Client: The target is a toxin from Cocleimonas: MANREILLRPLAEKDLEAIYDYSYQEFGEKRAVEYIHNLNKAFIKIADNPNLGSQCNYVKSGLLSFHVISHIVFFRATKTQISIIRVLHKSMDYPRHF

The starting nanobody, numbered sequentially, is: QVQLQESGGGLVQAGGSLRLSCAASGNLSSFNTMGWYRQAPGKERELVAGILSDGIIRYADSVKGRFTISRDNAKNTVYLQMNSLKPEDTAVYYCAVGKSGPRFRVDAMDYWGQGTQVTVSS

The predicted pose of the binder on its target:
Amino acid sequence: MANREILLRPLAEKDLEAIYDYSYQEFGEKRAVEYIHNLNKAFIKIADNPNLGSQCNYVKSGLLSFHVISHIVFFRATKTQISIIRVLHKSMDYPRHF
Amino acid sequence: QVQLQESGGGLVQAGGSLRLSCAASGNLSSFNTMGWYRQAPGKERELVAGILSDGIIRYADSVKGRFTISRDNAKNTVYLQMNSLKPEDTAVYYCAVGKSGPRFRVDAMDYWGQGTQVTVSS
């Protein structure tokens, strides 16, 4: 059971909007809603256990990553919260987006 | 059809606290997003804090660390605890709900409450 607050940073919200809009256009509303739901479930999972994330110090010091389907969730964690920084497609050049 | 009722506004000294409540009624089964928005005189309505049914939260930068949003899904109620209030926080505060999706933007909200005035004196 997650005790950490899950905070969505502004750029991560824009990332999710873009993912939703793309999925909606290509696969319809049902698939887009399901994909966002799966990403949200991943946020809850890493809030429960941030150690599931891999360190991404080559991108930015203290940054963690977690793979979900075709995307990578980039986040930071404290004892009381996780912050979702970006949600980028696995094919992207990650340092370019930080 | 959804109805929203805000409460808890009022006049408070700078540095003080207020707790806003928004009770939602009606068929909320398709509405995942709830949030607090505010509008000061002569300004556009802006996001203060939003929360999804999953507990995922988005704060405006101007309130981060001072305000806390929470949600009681059983009561269909969203709360905004406002601490360390500043005169700049003076506004009408509105509750809103939106359909599923990752959007907290004002234009993505489907139903709005009537608003409750918050006035912070120096």
């Amino acid at each position: 059971m997650a005790n950490r607050e899950i905070l969505l940073r502004p750029l991560a919200e824009k990332d999710l909007e873009a993912i939703y809009d793309y999925s909606y256009q290509e696969f319809g509303e049902k698939r887009a809603v399901e994909y966002i739901h799966n990403l949200n479930k991943a946020f809850i999972k890493i809030a429960d256990n941030p150690n599931l994330g891999s360190q991404c110090n080559y991108v930015k010091s203290g940054l963690l990553s977690f793979h979900v389907i075709s995307h990578i969730v980039f986040f930071r964690a404290t004892k009381t919260q996780i912050s979702i920084i970006r949600v980028l497609h696995k094919s992207m050049d990650y340092p370019r987006h930080f | 059809q959804v109805q929203l009722q805000e409460s808890g506004g009022g006049l408070v000294q700078a540095g003080g606290s207020l707790r806003l409540s928004c009770a939602a009624s009606g068929n909320l089964s398709s509405f995942n997003t709830m949030g607090w928005y505010r509008q000061a005189p002569g300004k556009e309505r802006e996001l203060v804090a939003g929360i999804l049914s999953d507990g995922i939260i988005r704060y405006a930068d101007s309130v981060k660390g001072r305000f806390t949003i929470s949600r009681d899904n059983a009561k269909n109620t969203v709360y905004l605890q406002m601490n360390s209030l500043k005169p700049e926080d003076t506004a009408v505060y509105y509750c809103a709900v939106g359909k599923s999706g990752p959007r907290f933007r004002v234009d993505a909200m489907d139903y709005w409450g009537q608003g409750t005035q918050v006035t912070v004196s120096s």

All structures and binding changes here are computed predictions, unconfirmed by measurement.

Binder R105 forms a salt bridge with target E17. Where does the R105K variant stand against the starting design?

Consultant: Far behind in predicted binding. No reliable pose emerges, which suggests that positive charge alone cannot replace arginine's reach and branched tip.

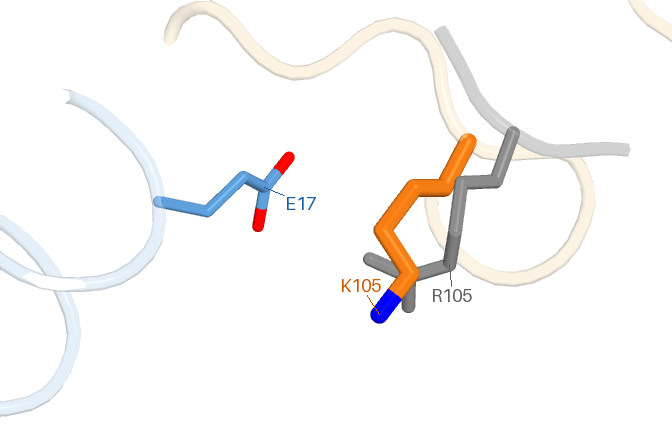
R105K is shown with the old side chain in gray, the new one in orange and target E17 in blue. Here and below, any dashes link polar atoms that lie close in one sampled model; only those that persist from model to model count as bonds in the text.

Client: Binder G55 only grazes target I6. Does G55Y retain, exceed or fall short of the starting design's binding?

Consultant: It is predicted to retain it. Tyrosine rests against target I44, and binder F31 meets target V33 and I36, but binder I56 leaves target I6. These changes may cancel out, and glycine stays.

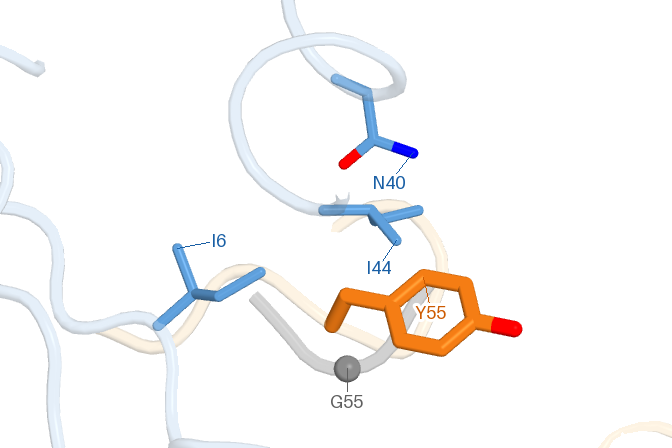
G55Y appears with target I6, N40 and I44.

Client: Binder F104 lies against target E13 and hydrogen-bonds to it through the backbone. Is F104K a gain, loss or wash?

Consultant: A large predicted loss, with no dependable pose. The aromatic ring may supply packing that flexible lysine cannot.

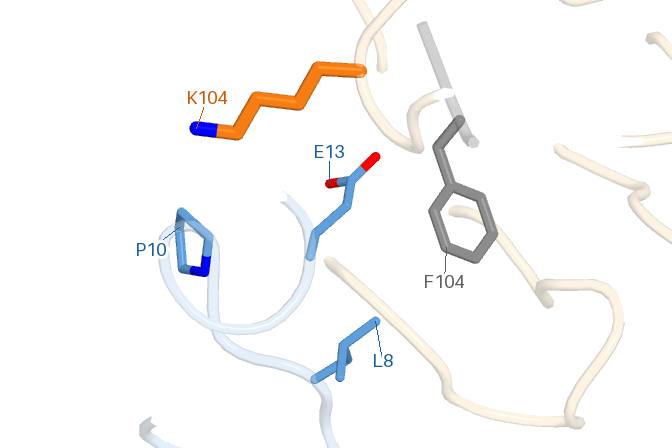
F104K is overlaid on the earlier pose beside target L8, P10 and E13.

Client: Binder I56 nestles among target I6, L8, N40 and F43. Does I56Y reduce affinity?

Consultant: Yes, the predicted drop is steep. The binder's placement becomes uncertain, perhaps because tyrosine is too bulky for this mostly nonpolar pocket.

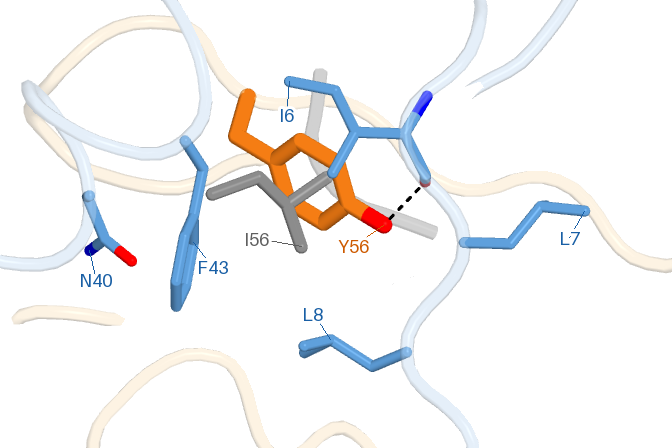
I56Y appears among target I6, L7, L8, N40 and F43.

Client: Binder R58, in CDR2, touches target P10 and pairs with target E13. How would you describe the impact of R58T?

Consultant: Positive, by prediction, so this becomes the working design. Threonine touches target L8 and E13 and hydrogen-bonds to L8's backbone, which probably suits this strand edge better than a long arginine. Binder D61, R103 and R105 gain contacts with target R9, Y20 and E17 respectively, while binder F104 loses its hydrogen bond to E13.

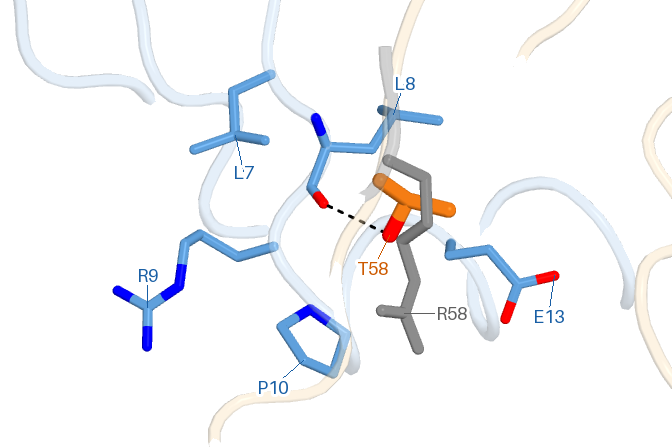
R58T appears with target L8, P10 and E13.

Client: Binder P102, in CDR3, sits against target L16, Y20 and I36. Where does P102K stand against the working design?

Consultant: Far behind in the predictions, without a trustworthy pose. Lysine likely brings charge into a hydrophobic patch and removes proline's restraint on the loop.

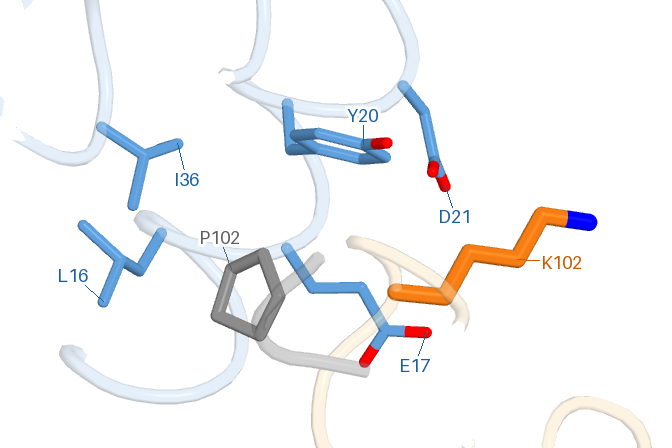
P102K is overlaid on the earlier pose near target L16, Y20 and I36.

Client: Binder F104 still leans on target E13. Does F104N retain, exceed or fall short of current binding?

Consultant: It is predicted to fall far short, and the pose is unreliable. Like lysine, asparagine is polar and may lack the necessary packing surface.

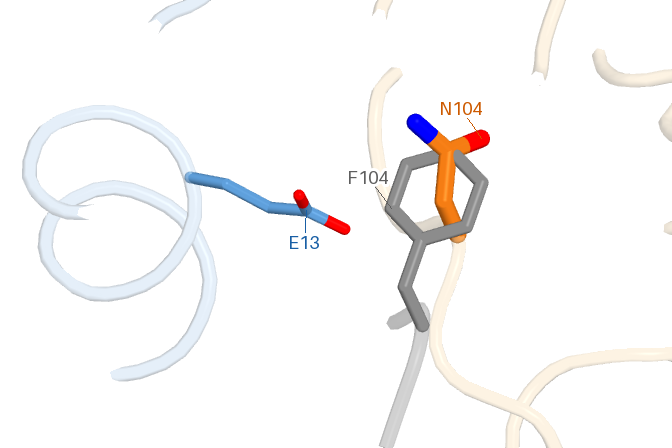
F104N appears beside target E13.

Client: Binder I57 touches target E5, and its backbone hydrogen-bonds to those of target I6 and L8. Is I57T a gain, loss or wash?

Consultant: A predicted wash, so isoleucine stays. The E5 contact goes, but the backbone bonds survive and probably do much of the work here.

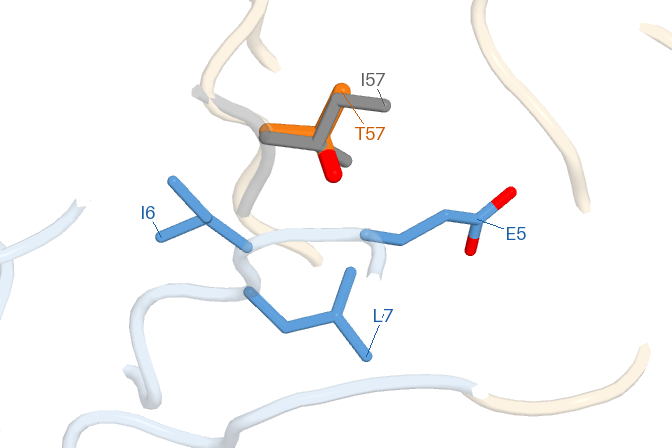
I57T appears with target E5, I6 and L7.

Client: Binder R105 now forms salt bridges with target E17 and D21. Does R105E reduce affinity?

Consultant: Yes, a severe reduction is expected. No convincing pose remains, plausibly because the two target carboxylates repel glutamate.

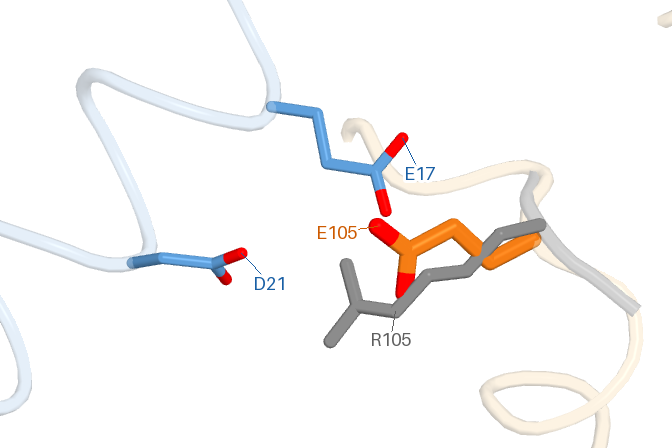
R105E is overlaid on the earlier pose beside target E17 and D21.

Client: Binder S100 just brushes target Y20. What impact does S100L have?

Consultant: A negative one, as modelled. Leucine reaches target Y20 and V33, and some contacts form elsewhere, but binder I56 loses target L8 and N40, and binder D61 loses target R9. The added bulk may unseat CDR2.

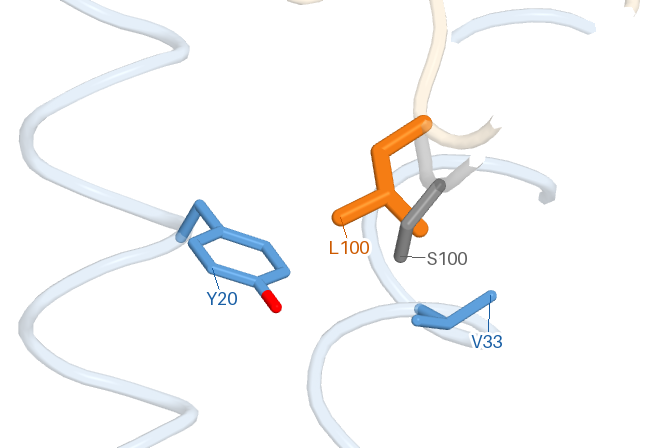
S100L appears near target Y20 and V33, with the old binder overlaid on the new pose.

Client: At that same serine by target Y20, where does S100R stand against the working design?

Consultant: Far behind, by prediction. Arginine meets target Y24, while binder R105 loses its bridge to target D21. Both larger side chains seem to disturb more useful contacts.

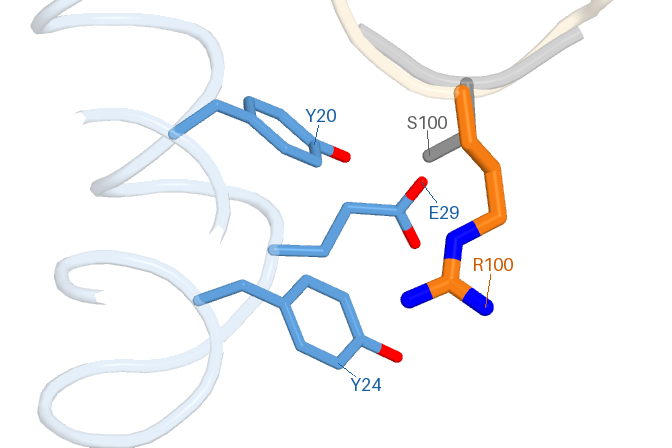
S100R appears with target Y20, Y24 and E29.

Client: Binder R105 lies along target E17 and pairs with both it and D21. Does R105Y retain, exceed or fall short of current binding?

Consultant: Its computed binding falls far short. Tyrosine still touches E17 but forms neither salt bridge, suggesting that packing alone is insufficient.

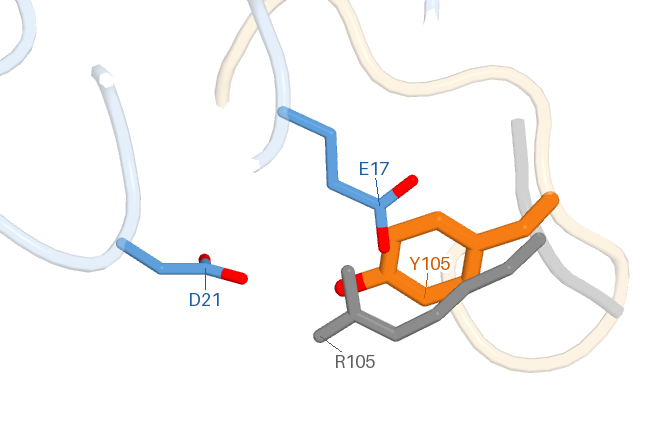
R105Y appears beside target E17 and D21.

Client: Binder T58 touches target L8 and E13 and hydrogen-bonds to L8's backbone. Is T58I a gain, loss or wash?

Consultant: A large predicted loss. Isoleucine keeps both packing contacts but loses the hydrogen bond, pointing to threonine's hydroxyl as the valuable feature.

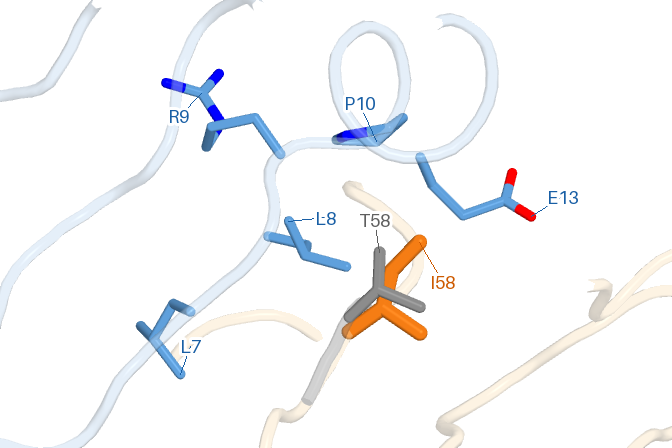
T58I appears with target L8, P10 and E13.

Client: Binder G55 currently has no consistent target contact. Does G55R reduce affinity?

Consultant: No, predicted affinity rises, and the swap joins the working design. Arginine touches target N3 and I6, hydrogen-bonds to target R4's backbone and forms a salt bridge with target D48. That apparently outweighs the links lost from binder D54 and D61 to target N40 and R9.

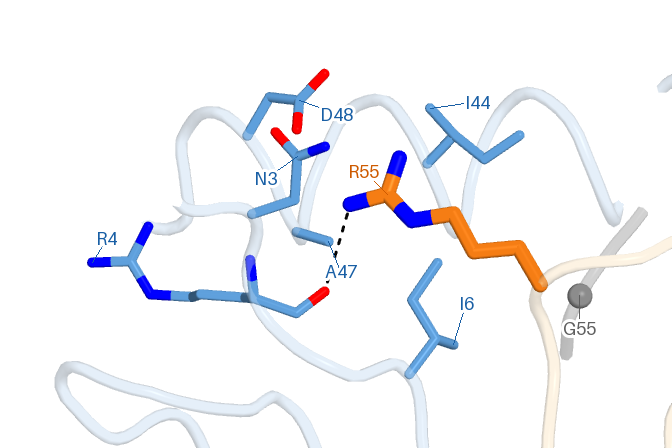
G55R appears with target N3, R4, I6 and D48.

Client: With binder R55 engaging target N3, R4, I6 and D48, how would you describe the impact of R55L?

Consultant: Strongly negative in the predictions. Leucine lies against target H37 and N40 instead, and binder I56, P102 and R103 each lose a contact. Arginine's polar bonds may help align the whole interface.

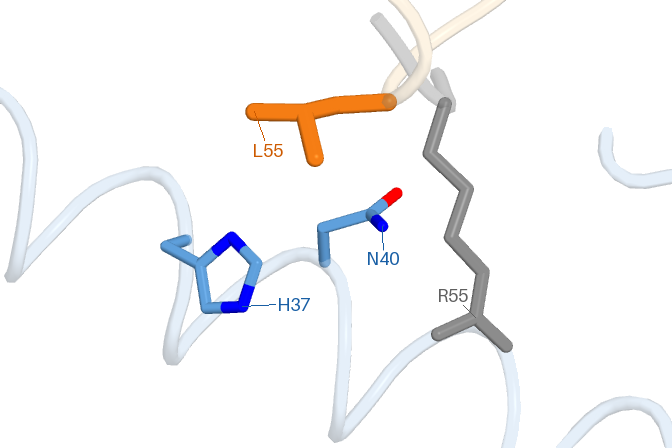
R55L appears near target H37 and N40, with the old binder overlaid on the new pose.

Client: Returning to binder R105 and its bridges to target E17 and D21, where does R105N stand?

Consultant: Behind the working design in predicted binding. Asparagine scarcely reaches E17 and is probably too short, as well as uncharged, for this acidic pair.

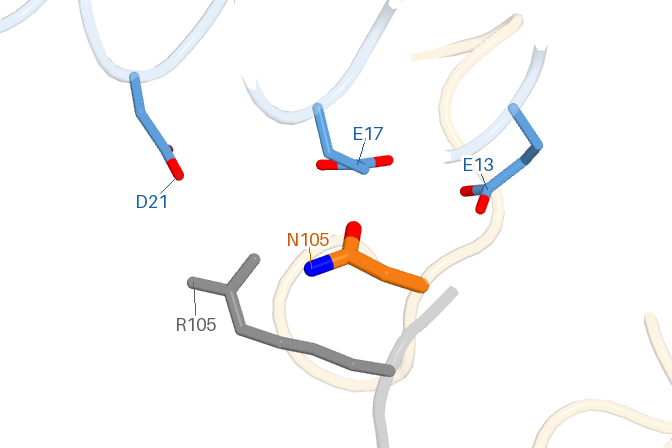
R105N appears with target E13, E17 and D21.

Client: Binder I57 now makes only its backbone bonds to target I6 and L8. Does I57L retain, exceed or fall short of current binding?

Consultant: It is predicted to exceed it, and becomes the working design. Leucine keeps those bonds and restores contact with target E5, perhaps because its branching fits better.

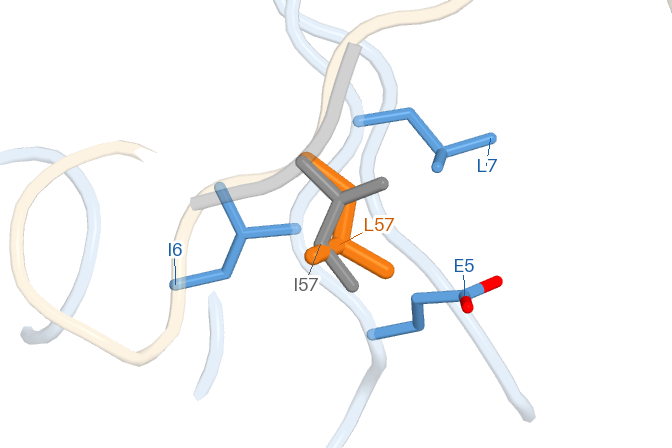
I57L appears with target E5, I6 and L7.

Client: Binder F104 touches target E13, and its backbone now bonds to target E17. Is F104W a gain, loss or wash?

Consultant: A predicted loss. Tryptophan touches target L8 and E13, but the E17 bond disappears. Despite some new contacts elsewhere, binder S53, P102 and R103 lose links to target N40, Y20 and D21 respectively, so the larger ring may shift the fit.

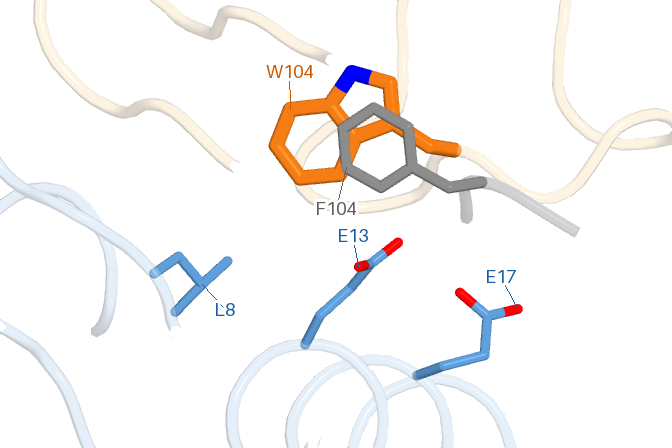
F104W appears with target L8, E13 and E17.

Client: Binder L57 rests on target E5 and pairs with the backbone of target I6 and L8. Does L57T reduce affinity?

Consultant: Yes, modelled affinity drops. The backbone pairing holds, but the E5 contact goes, as do bonds from binder S53 and R105 to target N40 and D21. Threonine earlier matched isoleucine, so leucine's shape seems to offer something both lack.

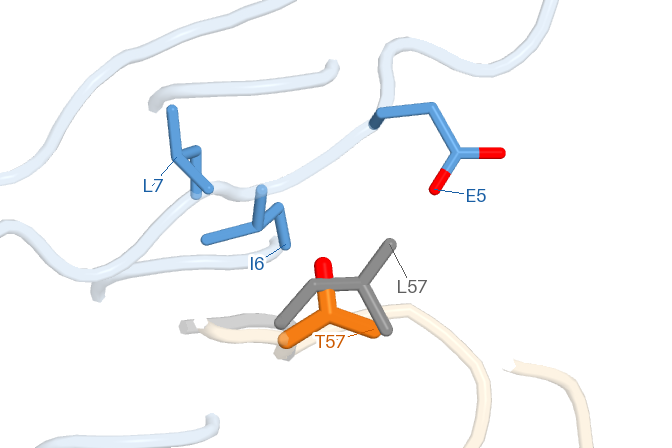
L57T appears with target E5, I6 and L7.

Client: Which design comes out best overall?

Consultant: The one carrying G55R, I57L and R58T. It is predicted to bind far better than the start, with a confidently modelled interface. Its sequence is: QVQLQESGGGLVQAGGSLRLSCAASGNLSSFNTMGWYRQAPGKERELVAGILSDRILTYADSVKGRFTISRDNAKNTVYLQMNSLKPEDTAVYYCAVGKSGPRFRVDAMDYWGQGTQVTVSS

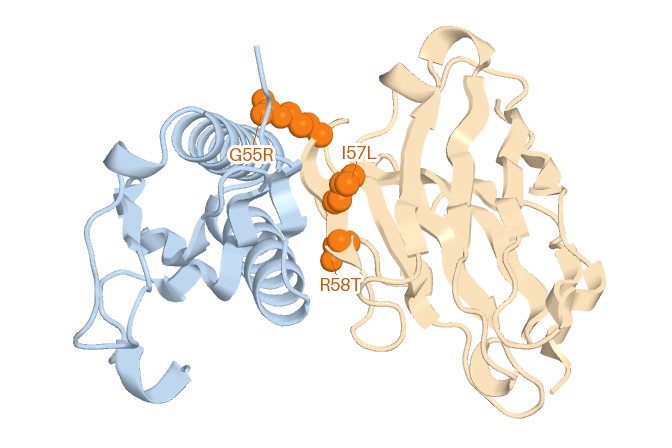
The final complex shows the target in pale blue, the binder in pale orange and the changed side chains as orange spheres.

Client: What does this target want from a binder?

Consultant: The predictions favor a CDR2 that pairs its backbone with the target strand at I6 and L8. Along that loop, they prefer arginine at 55 to reach target D48, a compact hydrophobic isoleucine at 56 for the pocket by target F43, leucine at 57 against target E5, and threonine's hydroxyl at 58 for target L8's backbone.

In CDR3, they favor proline at 102 against target L16, Y20 and I36, phenylalanine at 104 against target E13, and arginine at 105 facing target E17 and D21. Binder S53, Y59 and R103 also make contacts, though no variant tests them.

They disfavor leucine or arginine at binder position 100, extra bulk at 56 or 104, lysine at 102, polar replacements at 104, nonpolar swaps that remove the bonds made by 55 and 58, and every replacement tried for R105, even lysine.